# Reshaping a nanobody against a DUF6471 protein

The target was a DUF6471 domain-containing protein from Paraburkholderia caribensis.

Target sequence: MTKTSSSGNSSEYELTARLLLKKQLLEHKITYKELSARLARKGIQESPRTIAQKLMRGRFQMAFFLQCMRAIGVEKVTLQCVPIEEEEDGELVENQ

Starting nanobody, numbered sequentially along the chain: EVQLVESGGGLVQAGGSLRLSCVASGITSDDFYLAWYRQPPGNERDWVATIARRVKIYADSVKGRFTVSRDNAKNTLYLQMNSLEPEDTATYYCWDDENQIWGQGTLVTVSS

The predicted pose of the binder on its target:
């Protein structure tokens, strides 16, 4: 059994999505409270608690991600889709 | 009780390398959502790197020079710092996002 049930049942993709959005907030030193305020100025109602919950899940829609980027002033984002290692082929490696 | 203890800081010349350690005790989560921050003298604490499972992210200012890693058997988070610059001078802190706790910090001084 590989996944825990509490906060650890997120897939690698959900975790990566969470961290990609988190990185932008951390780089620009934007708290959830400040992000909430900026979104509100653009007519988007998201409380700081709701923002935290969306990041915790990592299942937010791409549209929400774009709203956040617009709110913090980011016009370009390069998404490096970090591969989950595909150890190929004949190798019987269940985990790394 | 979760506790974080950093070590490995010191004085190093520009261009040099240093490895910081953060020993985490009392953590029972399988996803060690841990991070490094740094606080330059007289400035705010800045995010440096985060690791969760195999996913690693870095601040743009350190990407390519710093590597975060961990040893789950030792409950230890590492920060390998290469090509150090004077601007990297700071107190480095370990942060546990789930429990919202900081370590005590370890001072890194990079001389020119």
């Amino acid at each position: 059994m590989t996944k825990t049930s509490s906060s650890g049942n997120s897939s690698e993709y959900e975790l990566t999505a969470r961290l990609l959005l988190k990185k932008q907030l951390l780089e620009h030193k934007i708290t959830y409270k400040e992000l909430s305020a900026r979104l509100a100025r653009k007519g988007i109602q998201e409380s700081p608690r709701t923002i935290a919950q969306k990041l915790m899940r990592g299942r937010f829609q791409m549209a929400f991600f774009l709203q956040c980027m617009r709110a913090i002033g980011v016009e370009k984002v390069t998404l490096q889709c970090v591969p989950i290692e595909e150890e190929e082929d004949g190798e019987l490696v269940e985990n790394q | 009780e979760v506790q974080l203890v950093e070590s490995g800081g010191g004085l190093v010349q520009a261009g040099g390398s240093l490895r910081l350690s953060c020993v985490a005790s009392g953590i029972t989560s399988d996803d060690f959502y841990l991070a490094w921050y740094r606080q330059p003298p007289g400035n705010e604490r800045d995010w440096v790197a985060t690791i969760a499972r195999r996913v690693k992210i870095y601040a743009d200012s350190v990407k390519g020079r710093f590597t975060v890693s961990r040893d789950n058997a030792k409950n230890t988070l590492y920060l390998q710092m290469n090509s150090l610059e004077p601007e990297d001078t700071a107190t480095y802190y370990c942060w546990d996002d789930e429990n919202q706790i900081w370590g005590q910090g370890t001072l890194v001084t990079v001389s020119s």

All structures and binding changes described here were computed, and none was checked by experiment.

## CDR2 and CDR1 beside target Leu15 and Leu19

The first mutant was p.Ala52Val, in the binder's CDR2 loop, where the alanine rested against target Leu15. It ranked about level with the starting design, which remained the baseline. Valine reached target Leu19 as well as Leu15, and the pose shifted, giving binder Asp31 a backbone hydrogen bond with target Arg18 and bringing binder Tyr33 against target Lys22. These extra contacts brought no clear benefit.

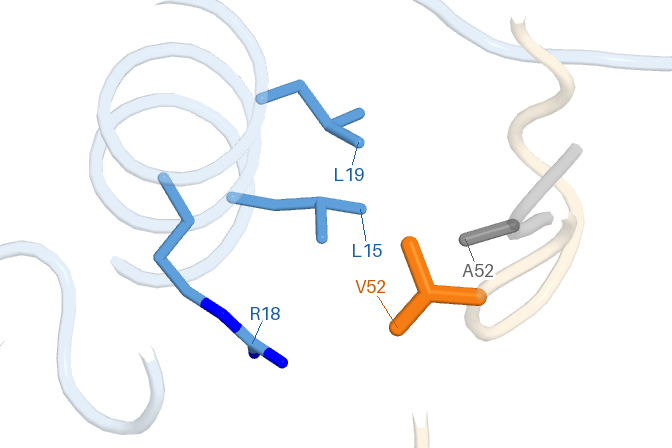
The p.Ala52Val site, with the old side chain in gray, the new one in orange, and target Leu15, Arg18 and Leu19 in blue. These views use one predicted model apiece and draw its polar contacts as dashes; only those that persist from model to model count as bonds in the text.

Next came p.Asp31Gly/p.Arg53Lys. Asp31, in CDR1, had no consistent partner on the target, while Arg53, in CDR2, lay against target Leu15. Computed binding went up, and this mutant became the baseline. The pose moved, but Lys53 still met Leu15 and Gly31 made no lasting contact. The contacts did not explain the gain, and neither substitution could be credited alone.

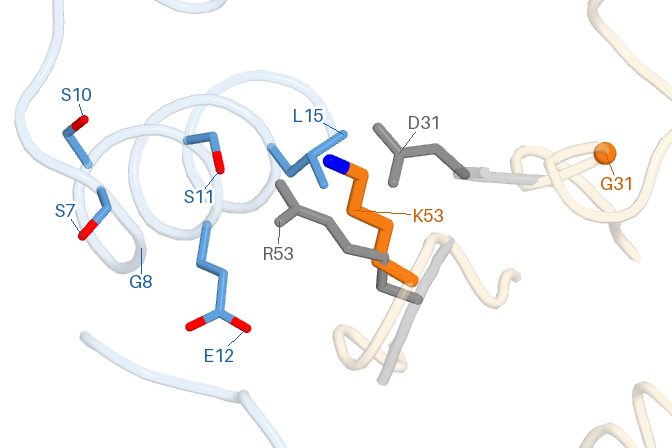
The p.Asp31Gly/p.Arg53Lys sites with target Ser7, Ser11, Glu12 and Leu15.

In p.Thr50Ile/p.Val55His, both substitutions fell in CDR2. Thr50 had only grazed target Leu19, whereas Val55 sat against target Leu15, Thr16 and Leu19. The mutant ranked far lower and was set aside, with no reliable bound structure to inspect. A larger, polar histidine may have fitted poorly on this mostly hydrophobic patch, though the isoleucine could also have contributed.

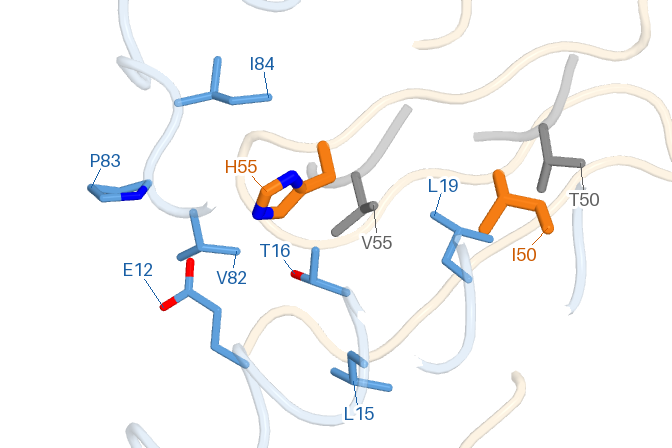
The p.Thr50Ile/p.Val55His sites with target Glu12, Leu15, Thr16 and Leu19.

The substitution p.Tyr33Trp enlarged a CDR1 ring that leaned on target Arg18 and Leu19. It was predicted to weaken binding sharply, so tyrosine stayed. The nanobody could no longer be placed with confidence. One possible reading was that the broader indole ring did not fit where tyrosine had.

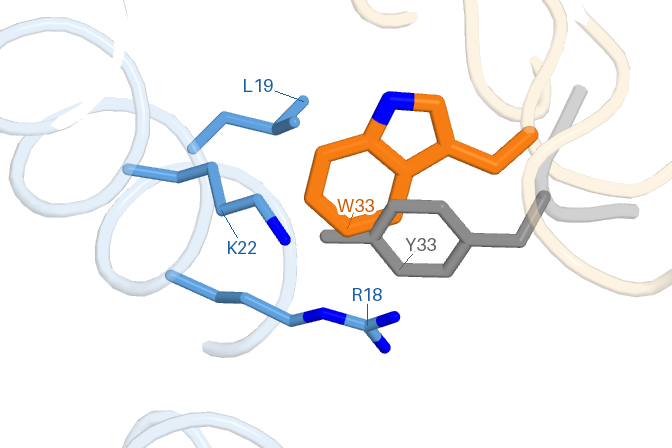
A close view of p.Tyr33Trp with target Arg18, Leu19 and Lys22.

The mutant p.Tyr33His/p.Arg54Trp changed the same tyrosine along with CDR2's Arg54, which formed salt bridges with target Glu12 and Glu86. The modelled interaction got much weaker, and neither substitution was kept. No dependable pose emerged. Reduced packing at position 33, lost charge pairing at 54 or the bulk of tryptophan could each have played a part.

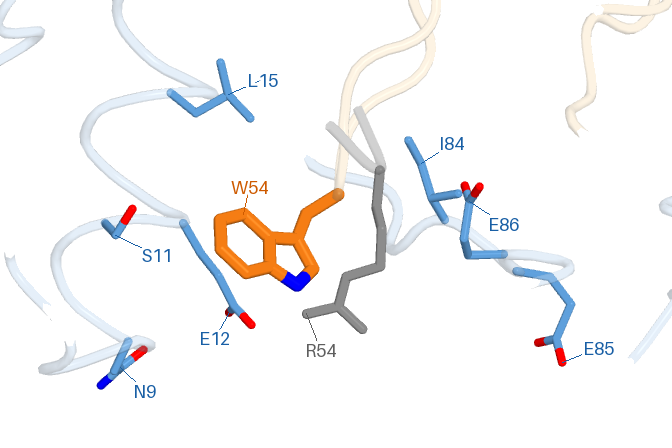
The p.Arg54Trp substitution with target Glu12, Leu15, Glu85 and Glu86.

With p.Tyr33Val/p.Arg54Leu, aliphatic side chains replaced both the ring on target Arg18 and Leu19 and the arginine paired with the target glutamates. Computed binding fell steeply, leaving the baseline in place. The bound arrangement was again uncertain. Valine may have been too short to stand in for tyrosine, but this mutant could not separate its effect from the leucine's.

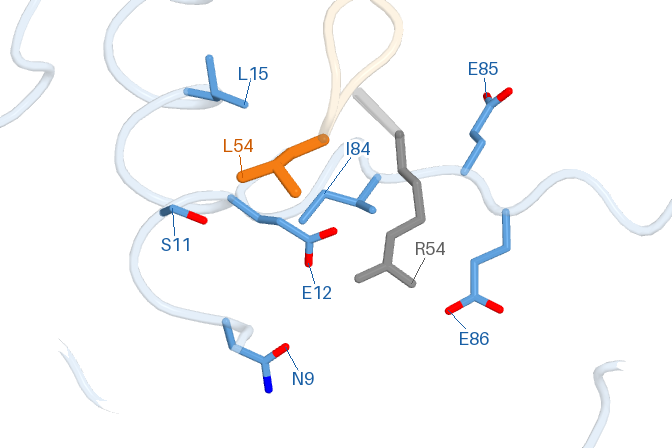
The p.Arg54Leu substitution, laid onto the earlier design's pose, with target Glu12, Leu15, Glu85 and Glu86.

The pair p.Val55His/p.Ile57Trp put rings in place of branched CDR2 side chains. Val55 touched target Leu15, Thr16 and Leu19, and Ile57 touched target Leu19, Lys23 and Pro83. This mutant ranked far below the baseline and was dropped. It gave no trustworthy pose, perhaps because the rings crowded the target helix around Leu19. Both mutants containing His55 had fared badly, but each carried a second substitution, so the histidine was only a suspect.

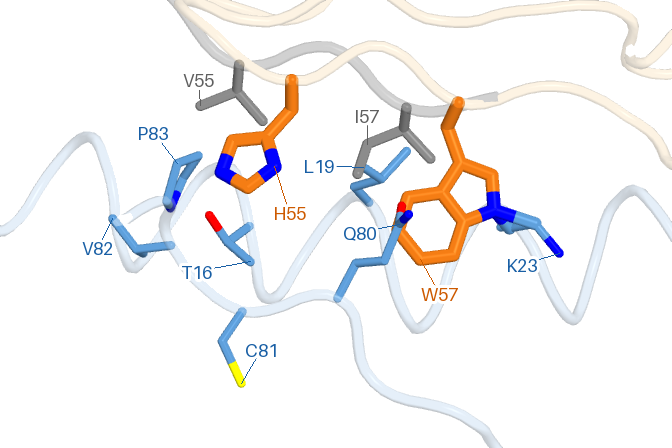
The p.Val55His/p.Ile57Trp sites with target Thr16, Leu19, Lys23 and Pro83.

## CDR1 opposite target Arg18

The substitution p.Tyr33Glu exchanged the aromatic side chain lying on target Arg18 and Leu19 for an acidic one. It was predicted to strengthen binding, and Glu33 joined Gly31 and Lys53 in the baseline. In a shifted pose, the glutamate formed salt bridges with target Arg18 and Lys22 and also lay against that lysine. These basic residues were about one helical turn apart, a spacing that lets a single carboxylate reach both. The charge pairing probably outweighed the loss of the ring's packing and of a salt bridge between binder Lys56 and target Glu85.

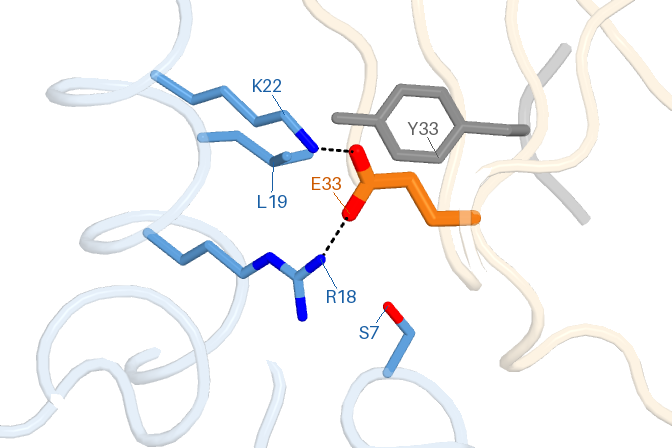
A close view of p.Tyr33Glu with target Ser7, Arg18, Leu19 and Lys22.

## The flanks of CDR1 and CDR2

In p.Phe32Leu/p.Ile57Tyr, the CDR1 phenylalanine had no stable target contact, while the CDR2 isoleucine rested on target Leu19 and Lys23. The modelled interaction got weaker, and the pair was not carried forward.

Tyr57 kept the isoleucine's partners, added target Leu20 and Gln80, and hydrogen bonded to the Gln80 backbone. Binder Leu32 brushed target Ser7, binder Lys56 gained a backbone hydrogen bond with Gln80, and binder Lys63 no longer sat near the like charge of target Lys23. Nothing in these contacts accounted for the decline, a reminder that a busier interface need not rank higher.

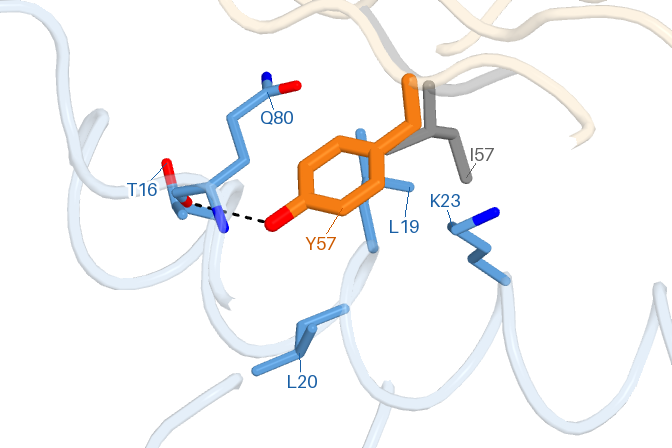
The p.Ile57Tyr substitution with target Thr16, Leu19, Leu20, Lys23 and Gln80.

Then p.Arg54Leu was tried alone, replacing a CDR2 arginine that now formed a salt bridge with target Glu12. Computed binding was essentially unchanged, and the baseline kept arginine. Leucine found no regular partner, suggesting that the bridge was worth little overall. This also cast suspicion on Val33 in the earlier double mutant, although the baseline had changed since then.

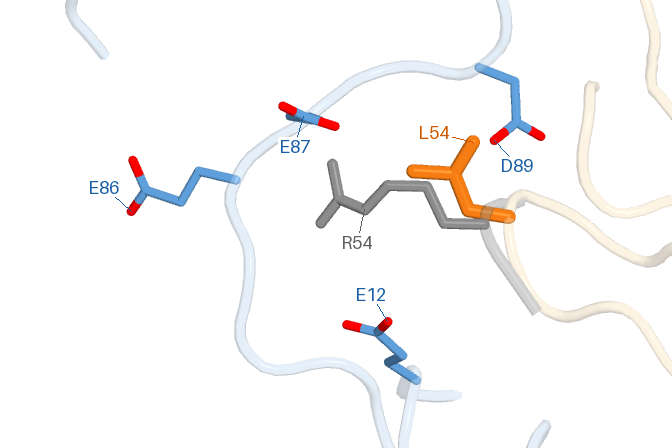
The p.Arg54Leu site with target Glu12, Glu86, Glu87 and Asp89.

The substitution p.Phe32Tyr added a hydroxyl to the CDR1 ring that had no persistent contact with the target. The mutant ranked about the same and was not adopted. Tyrosine did not engage the target either, which probably explained why the hydroxyl mattered so little.

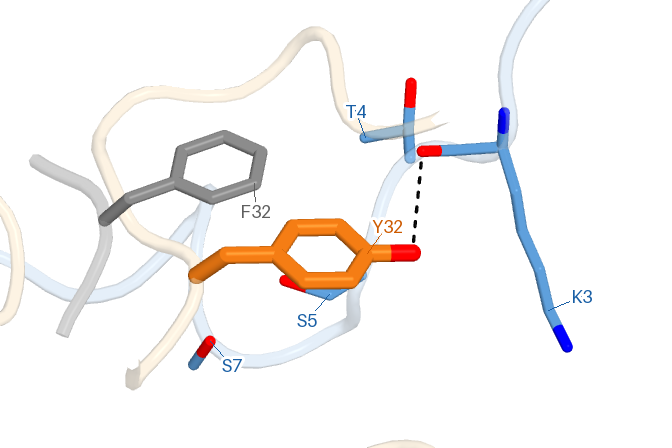
The p.Phe32Tyr site with target Lys3, Thr4, Ser5 and Ser7.

## Charge pairs along the target helix

With p.Glu33Ile, a hydrophobic side chain replaced the binder glutamate that bridged target Arg18 and Lys22. Computed binding went down sharply, and Glu33 was retained. The pose shifted, and isoleucine settled against target Leu15 and Arg18 with no way to form salt bridges. Its nonpolar contacts were apparently a poor exchange for a negative charge at this basic patch.

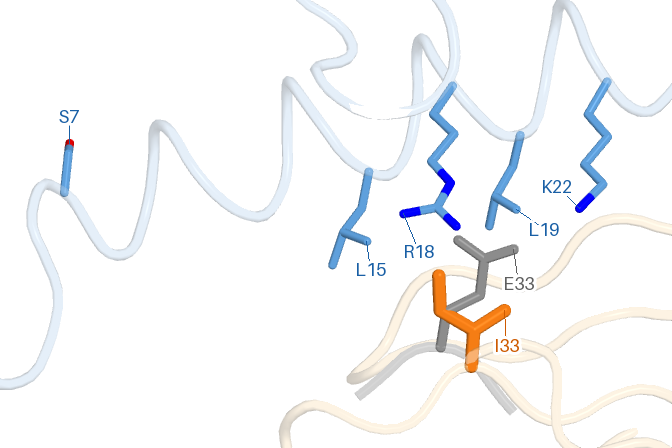
A close view of p.Glu33Ile with target Leu15, Arg18, Leu19 and Lys22.

The mutant p.Glu33Asp shortened that same bridging side chain by one methylene. It ranked roughly alongside the baseline, which stayed as it was. Aspartate still paired with target Arg18 and Lys22 in an adjusted pose, though it no longer packed against the lysine. Elsewhere, binder Glu44 lost its salt bridge to target Lys29, and binder Lys63 moved clear of target Lys23. Taken with the isoleucine result, this suggested that charge mattered more than exact length at position 33.

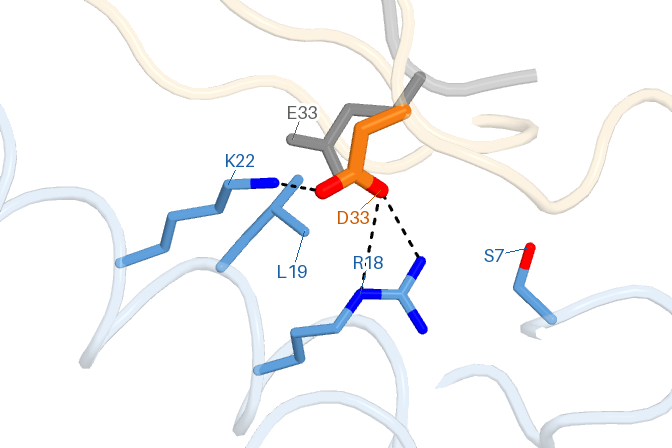
A close view of p.Glu33Asp with target Ser7, Arg18, Leu19 and Lys22.

In CDR2, p.Arg54Asn put a short, neutral amide in place of the arginine paired with target Glu12. The modelled interaction held about steady, so arginine remained. Asparagine made a hydrogen bond to the same glutamate. Since leucine had done about as well without one, the position seemed to need neither a positive charge nor a bond to Glu12.

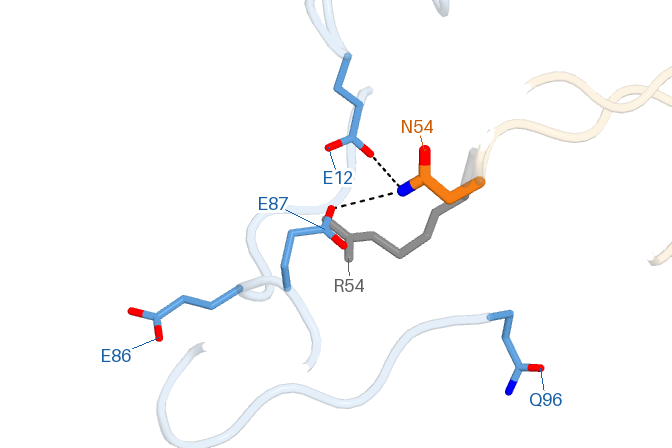
The p.Arg54Asn site with target Glu12, Glu86, Glu87 and Gln96.

## CDR2 and CDR3 from target Leu15 to Leu26

The substitution p.Ala52Val came up again, now in a binder carrying Gly31, Glu33 and Lys53, with the alanine still touching target Leu15. The mutant ranked higher and became the baseline. As before, valine spanned target Leu15 and Leu19. The pose shifted too, bringing binder Ile57 onto target Leu20 and separating binder Lys63 from the like charge of target Lys23.

The same substitution had made no clear difference in the starting design, so reaching Leu19 could not be the whole explanation. The intervening substitutions may have seated the nanobody in a way that let the extra hydrophobic packing pay off.

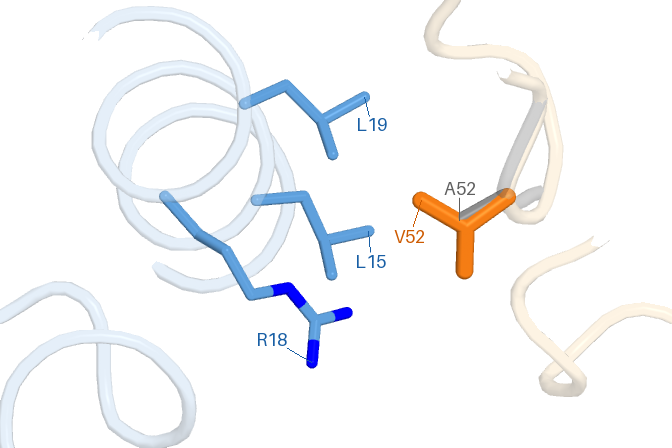
The p.Ala52Val site, with the old binder laid onto the new pose, beside target Leu15, Arg18 and Leu19.

The mutant p.Val52Ile/p.Asp97Tyr enlarged the valine on target Leu15 and Leu19 and replaced a CDR3 aspartate that formed a salt bridge with target Lys22. It was predicted to weaken binding greatly and was discarded.

In the altered pose, Ile52 met target Leu19 and Lys22 but left Leu15. Tyr97 lay against target Lys22, Leu26, Thr31 and Tyr32 and hydrogen bonded to the backbone of target Ile30. Meanwhile, binder Glu33 stopped packing against Lys22, binder Val55 came off Leu15, and binder Asp46 lost its salt bridge to target Lys29. Added bulk and the missing charge may have unseated the nanobody, though the share of each substitution was unknown.

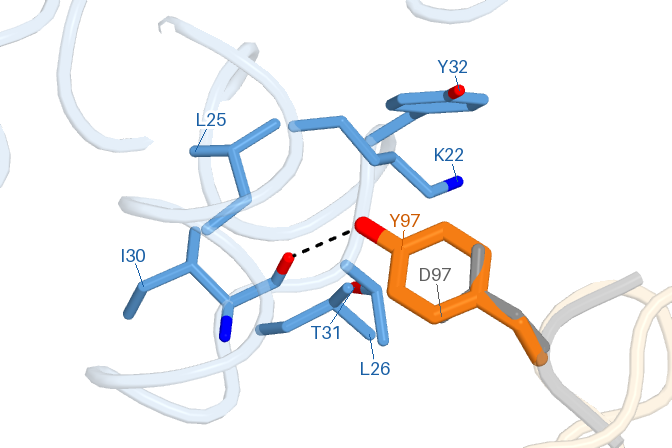
The p.Asp97Tyr substitution, with the old binder laid onto the new pose, beside target Lys22, Leu26, Ile30, Thr31 and Tyr32.

The substitution p.Arg54Asp reversed the charge of a CDR2 residue that, in this baseline, only skimmed target Glu88. Computed binding went down, and arginine was kept. Aspartate had no settled contact, and as the pose moved, binder Val55 lost target Thr16 and binder Ile57 lost target Leu20. Because neutral leucine and asparagine had been tolerated earlier, repulsion from nearby acidic target residues was a plausible cause.

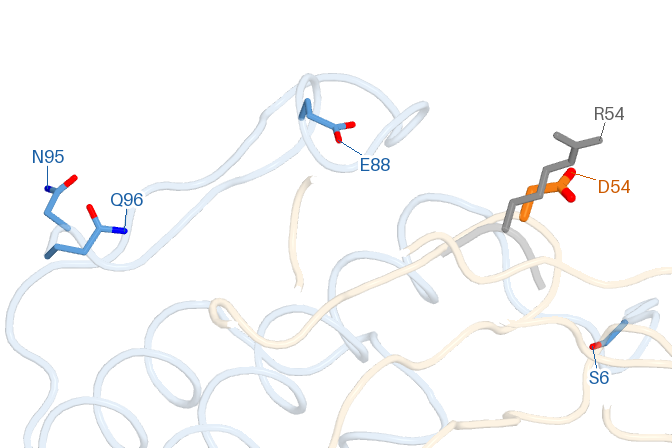
The p.Arg54Asp site with target Ser6, Glu88, Asn95 and Gln96.

In p.Thr50Arg, a long, basic side chain replaced a small CDR2 threonine that now sat against target Leu19. The modelled interaction became far weaker, and the baseline stood. No convincing pose was found. Arginine may have been too large for the space beside the leucine, and it could also have brought positive charge close to target Lys22.

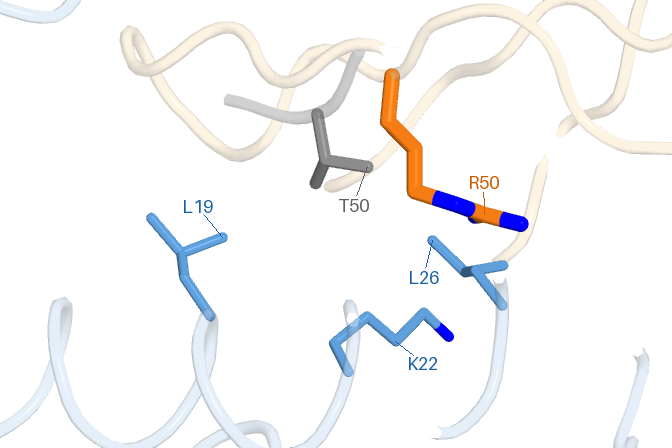
A close view of p.Thr50Arg with target Leu19, Lys22 and Leu26.

## The whole interface

The best design overall carried p.Asp31Gly/p.Tyr33Glu/p.Ala52Val/p.Arg53Lys. It ranked far higher than the starting nanobody, and its interface was predicted with confidence.

Final sequence: EVQLVESGGGLVQAGGSLRLSCVASGITSDGFELAWYRQPPGNERDWVATIVKRVKIYADSVKGRFTVSRDNAKNTLYLQMNSLEPEDTATYYCWDDENQIWGQGTLVTVSS

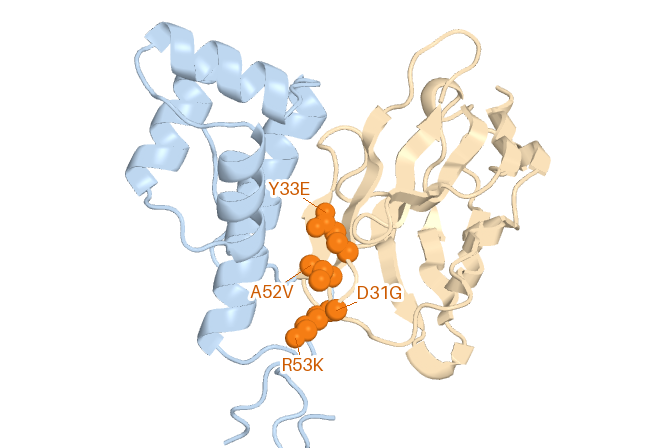
The whole final complex, with the target in pale blue, the binder in pale orange and the side chains that differ from the start as orange spheres.

The predictions favored a binder that laid compact side chains on the hydrophobic face of the target helix and met the neighboring basic residues with acids. Binder Thr50, Val52, Val55 and Ile57 gathered around target Leu19, together reaching Leu15 and Leu20, while binder Lys53 also leaned on Leu15. At binder position 33, the preference was for glutamate or aspartate to pair with target Arg18 and Lys22, with binder Asp97 also bridging to Lys22.

The nanobody framework extended the modelled interface, although it was never varied. Its Glu44 and Asp46 paired with target Lys29, its Asp60 paired with target Lys23, and its Trp47 covered target Lys23, Leu26 and Glu27.

On the binder, the predictions disfavored tryptophan or isoleucine at 33, arginine at 50, and aspartate at 54, where leucine and asparagine were tolerated. Rings at 55, 57 and 97 also looked risky, though that evidence came only from double mutants. Overall, matched charges and modest side chains fared better in the models than bulky residues, even when those reached more of the target.